# Mutating a minibinder against a MIR domain protein from Glomeraceae

The binder covers a surface made mostly of loops, with a few strand residues among them, on a MIR domain-containing protein from Glomeraceae. Tyrosines and a tryptophan offer rings to pack against, while nearby lysines and an arginine supply positive charge. All structures and binding outcomes here are computed; none has been measured.

Target sequence: MNPPRYDGTVHPDEWIKQIRTFCYFKQITEEQEIVKFCKSMIHSTININNNNGNNDNNNNNNNNEIEEINTLDSLSNALKSHITFQILKDTCKRKLQVLKFAPEIHGGDTAKFISYFNMKCFDAEINDLEEQKKLLFHSFSDDFFRKEFNKQIHNVNSKEVLFKLFNNIVNEYSKLIKYGNFVSLKHITTGKYLTTDDKKYLTGSRGQIVFSTDALPEANAIWKINYPFGSQPKANNEIVSYGDTISLQNKLGKMLWAYPNYKSPTSGHVEVSCYSMNQYNNWMIEPNISNISTKKNSNEEKRYLKSEDKIVIVNESKEKVMILHSHNIKFTLDNSLYQEVFCHDNRIHLKDEWCIELVEH

Starting binder, 77 residues: SSKEQYKEVAKMIKEAFKNGDYDALKEAIKKLKEVKKTGDDSDTDAVFDALDESFKDVSAYDYELNNLHFQIHEVLA

The predicted pose of the binder on its target:
């Protein structure tokens, strides 16, 4: 193993640490001998002996060099005073100023990002916590990270707490439901999933049947979150907020809909079916009953929809509110029993609550 | 028969959509209303099949077509 040479591309303290490790394995333990060895490993273009500003060209300079730099601390200080170290610091600072974070769901690596950030801060001697906060903030491309960071950053008094906050924000981001994502919808009171099939109702709209079942997420119980009918698709990764309108697409490309003039087969409420794209595909996502009263201030930040949130799913046509509901009443189709799903206009019941869950694909 | 009359309406709907003919679709809606007055609601399957076939890729910005589409549903319901 060759001992590392100093060429100005590594922080002096890190280089000295590497040399000390090499010296330890060579059983060189005296500090003066370690310093002598370090001096021999400095690239010849890096002169640390002329930093005093008053250079005499006499023979004493060689003797004074040995006595002047005789500790590892004095060696480190001499290397840090050389122009190559200032260039290294400025180089690392410029790299930090253009650094951008991407979470794993966007192809990044959080652990690798933090390691790179820490190494560049060390090399640039950026040790001030407030400066590190600013650099980390400027690395964010997504408004979610900027907003969440700003909410909590004032309570951060250490680097450990800073990276705990950052990691928590990454974890929260991974739970957010975004347009284009796939979800399941679990009815809270029955524990059954919103499900569809290519079979069609014999009554009402003649659309694809919609029912609830115990089958854990299979393709028929998985729904793609789409933009509502009549809206323009935006860039991928847009986060769904409470009060937003969405459409729900099944695996056959049909959309969940409720038209108030069609009746459910058994209970006579509003039929829920899957059908081609139309204006009755548009479902508003609202918080569950217990959380409705907490959203009163128009100046409050938008509340994001998260995996495992309890929600109410509302289809609003003009002059009619239709709330997605399930119960234990069943309908018969082709000698099979299906648990009915329908819409109604009374929103005070726990049977209107669904748990939305991200499906990993 | 009621079933044959609904099949004729279904054919009118399919042809109107194929040709992009809004006036023909309005005539199909008028015919559907007449058949519905005397017909058996159980015979409407052909009309529902025609709607499903014809409206698969309806543009949200074709406002007249969307309005006519839901006029058909209003009659069927």
């Amino acid at each position: 193993m060759n001992p590392p040479r100093y060429d100005g591309t590594v922080h002096p303290d890190e280089w000295i640490k590497q040399i000390r490790t090499f010296c330890y394995f060579k059983q060189i333990t005296e500090e003066q001998e370690i310093v002598k060895f370090c001096k021999s490993m400095i690239h010849s273009t890096i002169n640390i002996n002329n930093n005093n500003g008053n250079n005499d060209n006499n023979n004493n300079n060689n003797n004074n060099e040995i006595e002047e730099i005789n500790t590892l601390d004095s060696l480190s200080n001499a290397l840090k005073s050389h122009i190559t170290f200032q260039i290294l610091k400025d180089t690392c600072k410029r790299k930090l100023q253009v650094l951008k974070f991407a979470p794993e769901i966007h192809g990044g690596d959080t652990a690798k990002f933090i390691s790179y950030f820490n190494m560049k801060c060390f090399d640039a001697e950026i040790n001030d916590l407030e400066e590190q906060k600013k650099l980390l903030f400027h690395s964010f491309s997504d408004d979610f990270f900027r907003k969440e960071f700003n909410k909590q950053i004032h309570n951060v008094n250490s680097k450990e707490v800073l990276f705990k906050l950052f990691n928590n924000i990454v974890n929260e981001y991974s739970k957010l439901i975004k347009y284009g994502n796939f979800v399941s919808l679990k009815h809270i009171t029955t524990g059954k999933y919103l499900t569809t099939d290519d079979k069609k109702y014999l009554t009402g709209s003649r659309g694809q049947i919609v029912f609830s079942t115990d089958a854990l997420p299979e393709a028929n119980a998985i729904w793609k979150i789409n933009y509502p009918f009549g809206s323009q698709p935006k860039a991928n990764n847009e986060i769904v907020s409470y009060g937003d309108t969405i459409s729900l697409q099944n695996k056959l490309g049909k959309m969940l809909w409720a038209y108030p003039n069609y009746k459910s087969p058994t209970s006579g409420h509003v039929e829920v079916s899957c059908y081609s794209m139309n204006q009755y595909n548009n479902w508003m996502i609202e918080p569950n009953i217990s959380n409705i009263s907490t959203k009163k201030n128009s100046n409050e930040e938008k509340r994001y929809l998260k995996s495992e949130d309890k929600i109410v799913i509302v289809n609003e046509s003009k002059e009619k509110v239709m709330i997605l509901h399930s119960h234990n009443i069943k309908f018969t189709l082709d000698n099979s029993l299906y648990q009915e799903v329908f819409c109604h206009d009374n929103r005070i019941h726990l049977k209107d609550e669904w748990c939305i869950e991200l499906v990993e694909h | 028969s009621s079933k044959e009359q609904y099949k004729e309406v279904a054919k009118m709907i399919k042809e109107a959509f194929k040709n992009g003919d809004y006036d023909a679709l309005k005539e199909a809606i008028k015919k559907l209303k007449e058949v519905k007055k005397t017909g058996d609601d159980s015979d409407t399957d052909a009309v529902f099949d025609a709607l499903d076939e014809s409206f698969k890729d309806v543009s949200a910005y074709d406002y007249e077509l969307n309005n006519l589409h839901f006029q058909i549903h209003e009659v069927l319901a």

The starting design meets this surface mainly with its third and fourth helices. Each mutant is built on, and compared with, the running best, which is initially the starting design.

1. A first look at Asp45Gln + Lys56Asn + Tyr61Asn predicts little change in binding. In helix 3, position 45 trades a salt bridge with target Arg206 for a hydrogen bond, while Asn56 hydrogen-bonds to target Lys254 and Ser276, where lysine only grazed the serine. Loop residue 61 loses its packing and hydrogen bond with target Gln232. Gains and losses may cancel, or each may be small. The starting design stays.

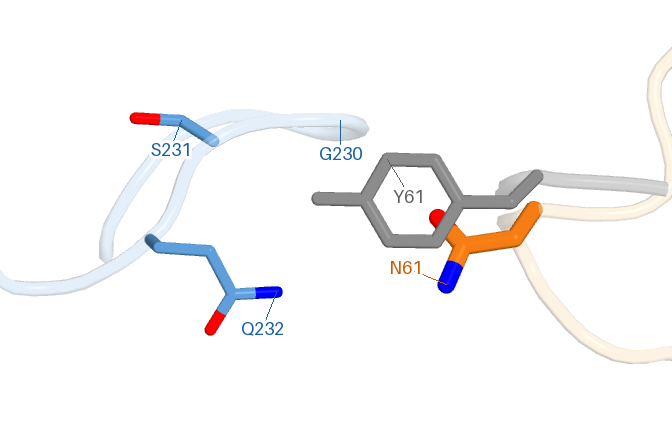
Tyr61Asn near target Ser231 and Gln232, with the old side chain gray, the new one orange and target residues blue. Only one of the repeated predictions is pictured each time, with dashes for its possible hydrogen bonds; some don't hold up in repeat predictions, and the text doesn't count them.

2. Here Phe70Tyr + Leu76Tyr is examined, and predicted binding is greatly diminished. Phe70, in helix 4, had packed among target Trp257, Tyr259, Asn278, Gln279 and Tyr280; Leu76 only brushed target Tyr262. The mutant cannot be placed reliably on the target. An added hydroxyl may fit poorly in the aromatic site around position 70, although Tyr76 could also be responsible. Neither mutation is kept.

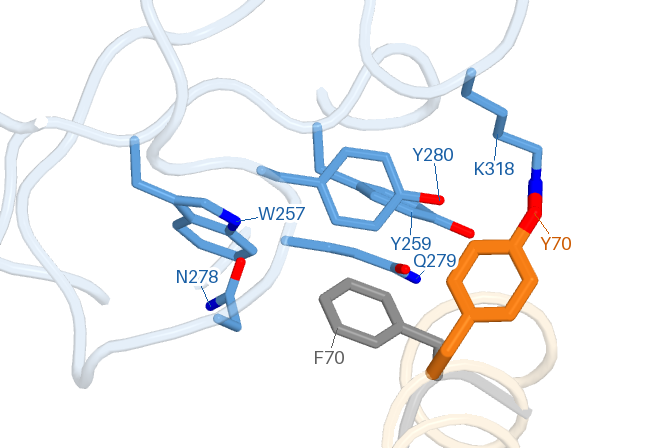
Phe70Tyr among target Trp257, Tyr259, Asn278 and Tyr280.

3. Modeling suggests that Ala60Val + His73Tyr + Leu76Ala loosens binding sharply. Loop residue Ala60 had rested on target Phe229. His73, in helix 4, had packed against target Tyr259, Tyr262 and Tyr275, hydrogen-bonding to the last two. No dependable complex emerges. A longer ring may be unable to reproduce histidine's polar contacts, but the three mutations cannot be separated, and all are dropped.

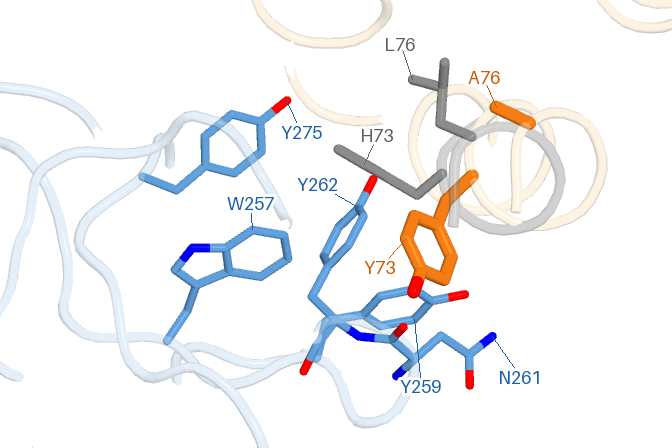
His73Tyr + Leu76Ala near target Tyr259, Tyr262 and Tyr275, with the mutant laid onto the earlier design's pose.

4. For the binder in complex with the target, Phe48Met + Tyr61Asp + Leu76Gly is predicted to reduce affinity greatly. Phe48, in helix 3, had lain against target Ser205, Arg206 and Tyr262, and the mutant's position is now uncertain. Methionine lacks a flat face for that packing, and glycine may weaken helix 4. Losing Tyr61 seems a less likely cause, since mutant 1 tolerates it. The running best is unchanged.

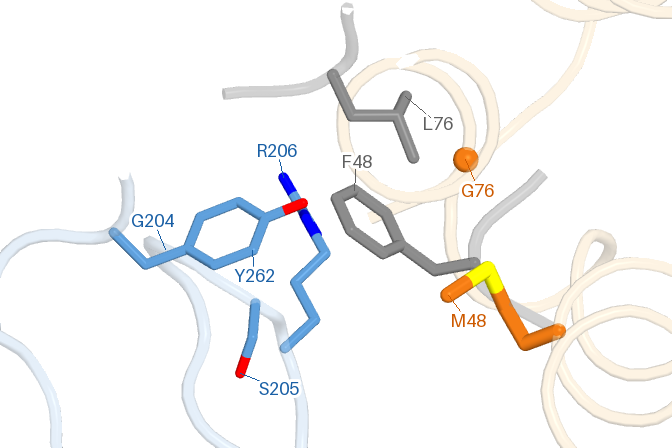
Phe48Met + Leu76Gly beside target Ser205, Arg206 and Tyr262.

5. The computed affinity of Phe48Tyr + Phe55Asn + Ala77Trp shows a steep decline from the running best. Phe55, in helix 3, had only skimmed target Ser276, while the terminal Ala77 sat against target Asn261 and Tyr262. No convincing binding arrangement remains. Position 48 keeps its ring, so the extra hydroxyl or the bulk of Trp77 may crowd the area around Tyr262. The mutant is set aside.

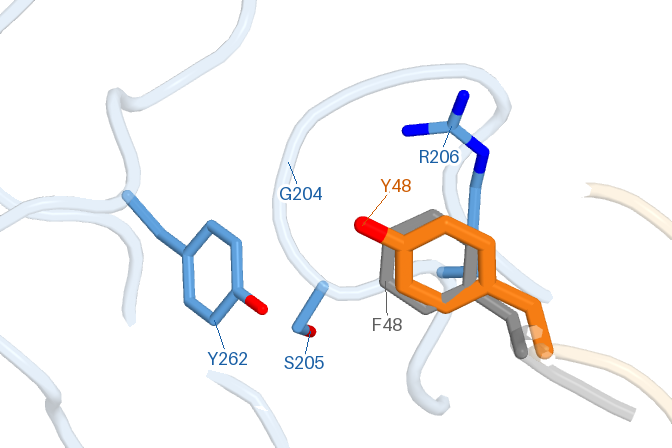
Phe48Tyr beside target Ser205, Arg206 and Tyr262.

6. With Asp45Tyr + Tyr61Glu in place, the target is predicted to be engaged better. Tyr45 gives up the salt bridge but packs against target Lys200 and Arg206 and hydrogen-bonds to the backbone of target Tyr201. Glu61 makes no lasting contact. Binder Asp41 gains a backbone hydrogen bond to Arg206, Phe48 moves its packing from Arg206 and Tyr262 to target Gly207 and Trp257, and Asp52 loses its salt bridge with Lys200. A ring lying along long basic side chains plausibly helps, though its effect is not isolated. This becomes the running best.

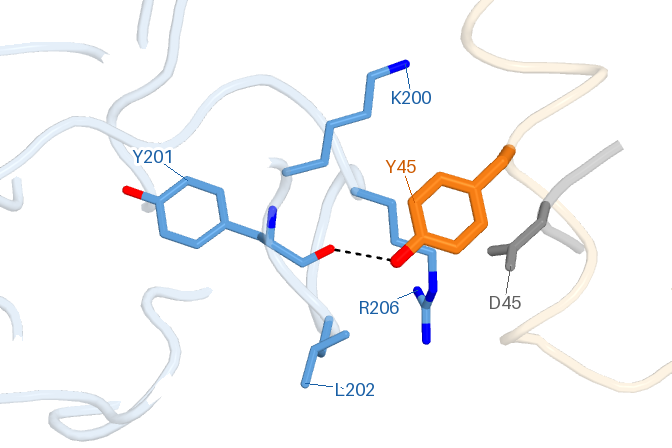
Asp45Tyr near target Lys200, Tyr201 and Arg206.

7. A first look at Asp52Asn + Phe55Glu + Ser59Pro predicts improved binding. The binder shifts on the target. Glu55, replacing a ring that packed on target Asn278, takes over much of Asp52's role: a salt bridge with target Lys254, packing on Tyr275 and hydrogen bonds to Ser276. Asn52 now hydrogen-bonds to the backbone of target Arg206. Phe48 returns to Arg206 and Tyr262, binder Tyr63 reaches target Phe229, and Tyr45 loses its hold. Loop residue 59 stays clear of the target. Moving the acid one turn along helix 3 may allow a better seating, and all three mutations are carried forward.

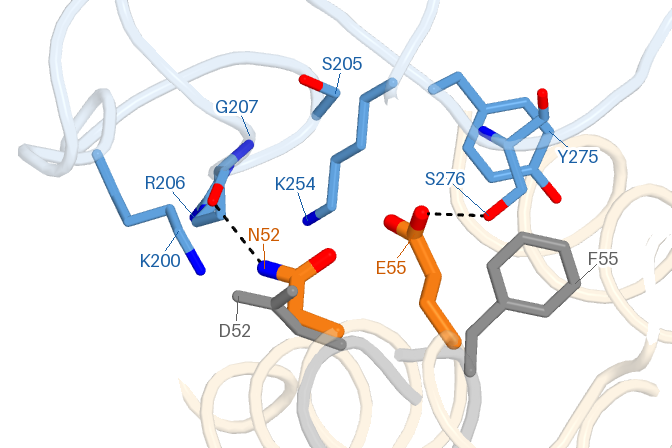
Asp52Asn + Phe55Glu near target Arg206, Lys254, Tyr275 and Ser276, with the old binder laid onto the new pose.

8. Here Phe48Asp + Glu55Trp + Glu74Tyr is examined, and modeled binding is much diminished. The mutations remove both the ring at 48 and the acid paired with target Lys254; Glu74, in helix 4, had only fringed target Tyr259. The model finds no trustworthy placement. Aspartate might seem a natural partner for target Arg206, but it cannot supply phenylalanine's broad packing surface. The running best stands.

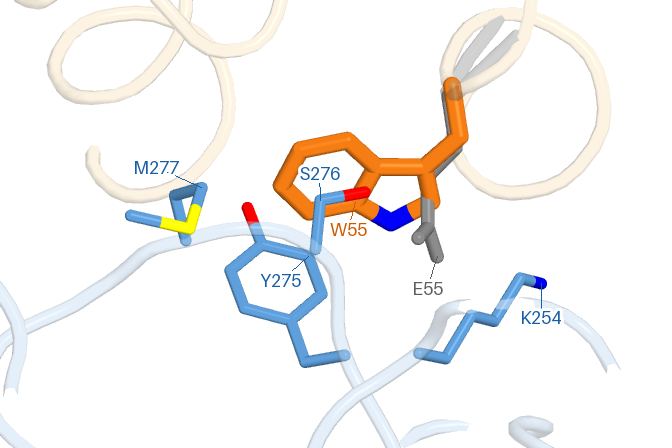
Glu55Trp near target Lys254, Tyr275 and Ser276, with the mutant laid onto the earlier design's pose.

9. The modeled complex suggests that His69Met + Glu74His + Ala77Gly loosens binding considerably. Met69, in helix 4, still packs on target Tyr275 but loses histidine's hydrogen bond, and binder Phe70 loses its backbone hydrogen bond to the same tyrosine. Gly77 retains little contact with target Asn261 and Tyr262. These losses apparently outweigh new hydrogen bonds from His74 to target Tyr259 and from His73 to Tyr275, along with packing of Ala60 on target Met277. Nothing is kept.

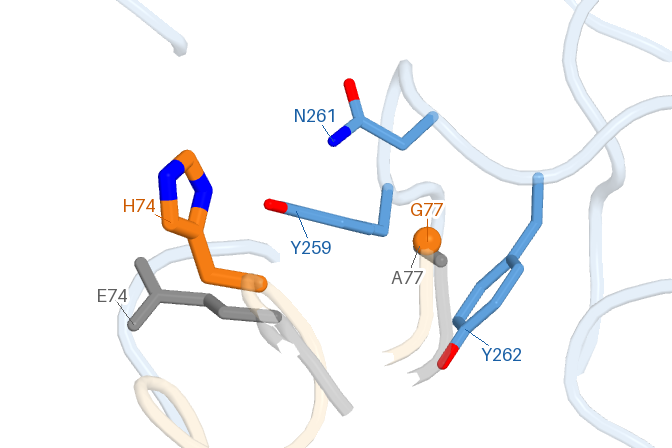
Ala77Gly + Glu74His beside target Tyr259, Asn261 and Tyr262.

10. Phe48Asp + Asn66Gly + Phe70Ala is expected to be a strongly affinity-reducing change. Both interface phenylalanines disappear, and the complex is no longer well defined. Alanine probably leaves the space among target Trp257, Tyr259, Tyr275 and Tyr280 unfilled. Asn66 had only light contact with target Tyr275, Ser276 and Met277, but glycine there could destabilize helix 4. The mutant is discarded.

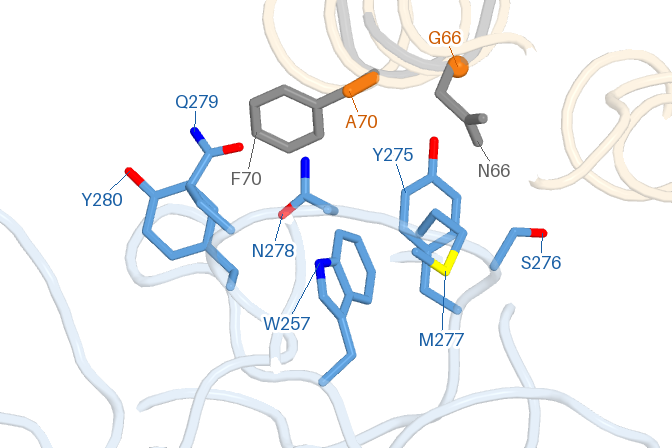
Phe70Ala + Asn66Gly near target Trp257, Tyr275, Met277 and Tyr280, with the mutant laid onto the earlier design's pose.

11. The computed affinity of Tyr45Glu + Val58Ile + Tyr63His shows an improvement over the running best. Tyr45 has lacked a stable partner since the binder shifted, and Glu45 restores a salt bridge with target Arg206. Loop residue 58 stays off the target, while His63, in helix 4, only grazes target Phe229, where tyrosine had packed. The salt bridge is the likeliest source of the gain, though it is not tested alone. This is the new running best.

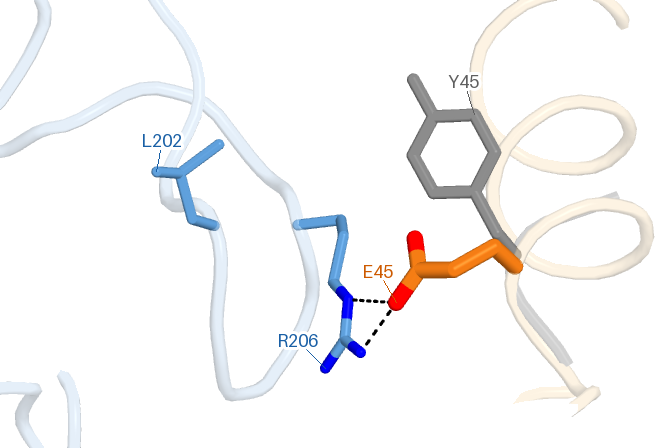
Tyr45Glu beside target Leu202 and Arg206.

12. With Phe17His + His73Met in place, predicted engagement of the target is far worse. Met73 preserves the packing on target Ser205, Trp257, Tyr262 and Tyr275 and the backbone hydrogen bond to Tyr262, but loses the side-chain one. Binder Phe70 loses its packing on Tyr259 and its backbone bond to Tyr275, despite added packing by Glu55, Phe70 and Glu74. Filling the site at 73 may not be enough without histidine's polar ring. His17, in helix 1, is away from the interface but could disturb the fold. Both mutations are rejected.

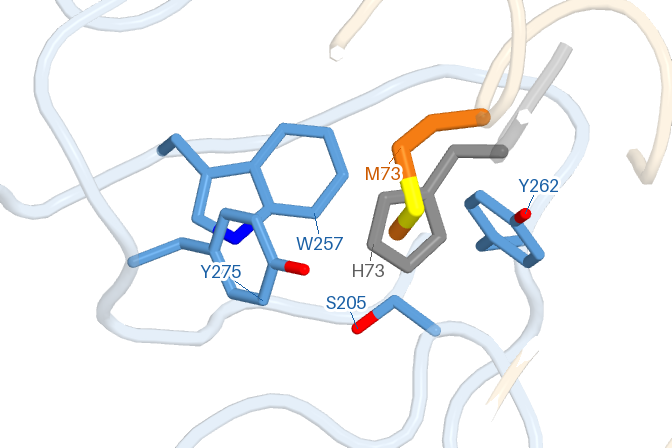
His73Met among target Ser205, Trp257, Tyr262 and Tyr275.

13. A first look at Glu45Asn + Glu74Lys + Ala77Leu predicts much weaker binding. Asn45 reduces the salt bridge with target Arg206 to a hydrogen bond, Lys74 remains marginal, and Leu77 touches the same residues as alanine did. Binder His73 loses its packing on target Ser205 and Trp257 and its backbone bond to Tyr262, perhaps because leucine props the helix end away. A similar loss of charge at 45 is tolerated in mutant 1, so it may not explain the drop alone. The running best remains.

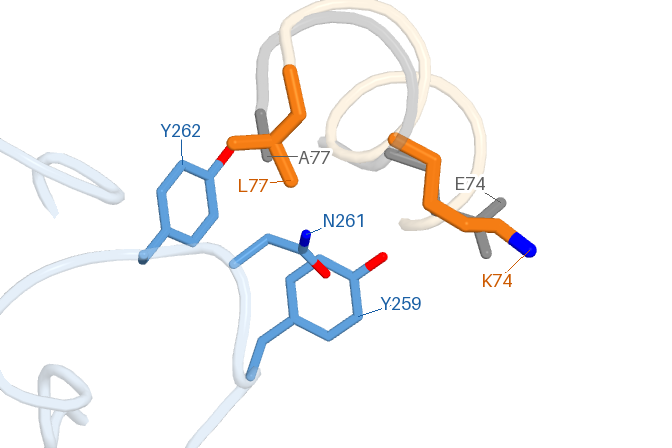
Ala77Leu + Glu74Lys beside target Tyr259, Asn261 and Tyr262.

14. Here Asn52Glu + His73Met + Glu74Met is examined, and predicted binding falls steeply. Glu52 swaps the hydrogen bond to target Arg206's backbone for a salt bridge with target Lys200, and Met74 packs on target Tyr259. Binder Phe70 gains target Asn278 but leaves Tyr259, and Glu55 leaves Tyr275. Met73 again lacks the side-chain hydrogen bond to Tyr262. A second large decline with His73Met, now with different companions, strengthens the case for histidine. None of these mutations is retained.

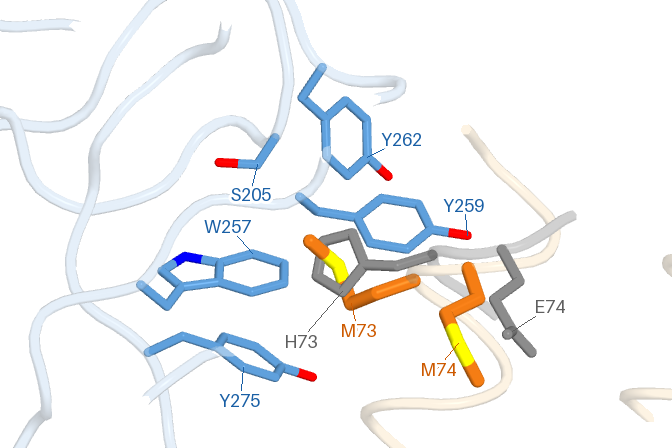
His73Met + Glu74Met near target Trp257, Tyr259, Tyr262 and Tyr275.

15. Modeling suggests that Glu45Leu + Phe48Val + Phe70Val greatly loosens binding. Leucine cannot form the salt bridge with target Arg206, and no reliable complex is obtained. Valine is hydrophobic, but it is probably too short to replace either ring, and its branched side chain suits helices poorly. The running best is retained.

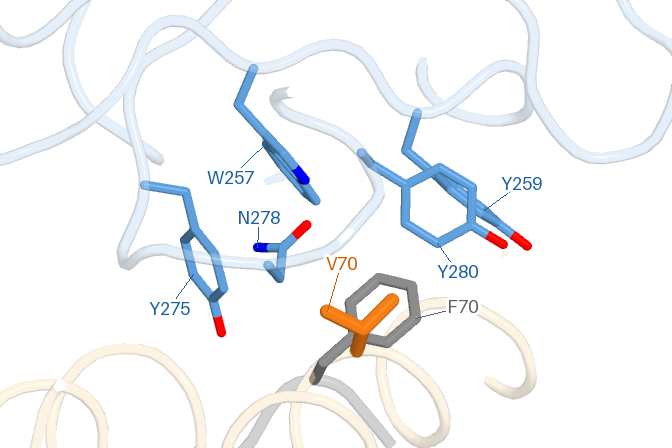
Phe70Val among target Trp257, Tyr259, Tyr275 and Tyr280.

The best design overall is mutant 11, which is predicted to bind far better than the starting design, with a confidently modeled interface. Relative to the start it carries Asp45Glu + Asp52Asn + Phe55Glu + Val58Ile + Ser59Pro + Tyr61Glu + Tyr63His.

Final binder: SSKEQYKEVAKMIKEAFKNGDYDALKEAIKKLKEVKKTGDDSDTEAVFDALNESEKDIPAEDHELNNLHFQIHEVLA

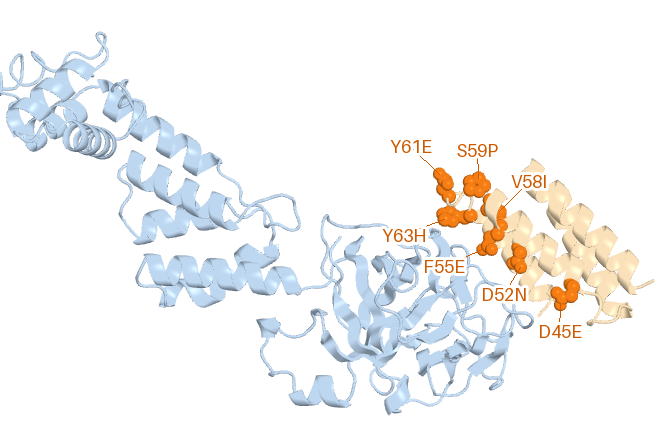
The whole final complex, with the target pale blue, the binder pale orange and side chains that differ from the start as orange spheres.

The predictions favor a binder that fits rings against the target's aromatic surface and polar side chains against its basic residues. On helix 3, they favor phenylalanine at 48, against target Ser205, Arg206 and Tyr262. Around it, glutamate at 45 pairs with Arg206, asparagine at 52 bonds to that arginine's backbone, and glutamate at 55 pairs with Lys254. The preference at 45 appears to depend on how the binder sits, since tyrosine served in an earlier pose.

On helix 4, they favor phenylalanine at 70, among target Trp257, Tyr259, Tyr275 and Tyr280, and histidines at 69 and 73, which both pack and hydrogen-bond, to Tyr275 and Tyr262 respectively. Alanine suits the end of the chain at 77. The original tyrosine at 61 appears dispensable.

The predictions disfavor replacing Phe48, Phe70 or the two histidines, even with similarly sized side chains, and enlarging or removing the side chain at 77. Every mutant altering Glu74 or Leu76 also fares badly, although both lie at the rim. Because mutations always come in groups, these are patterns across mutants, and no single residue's contribution is established.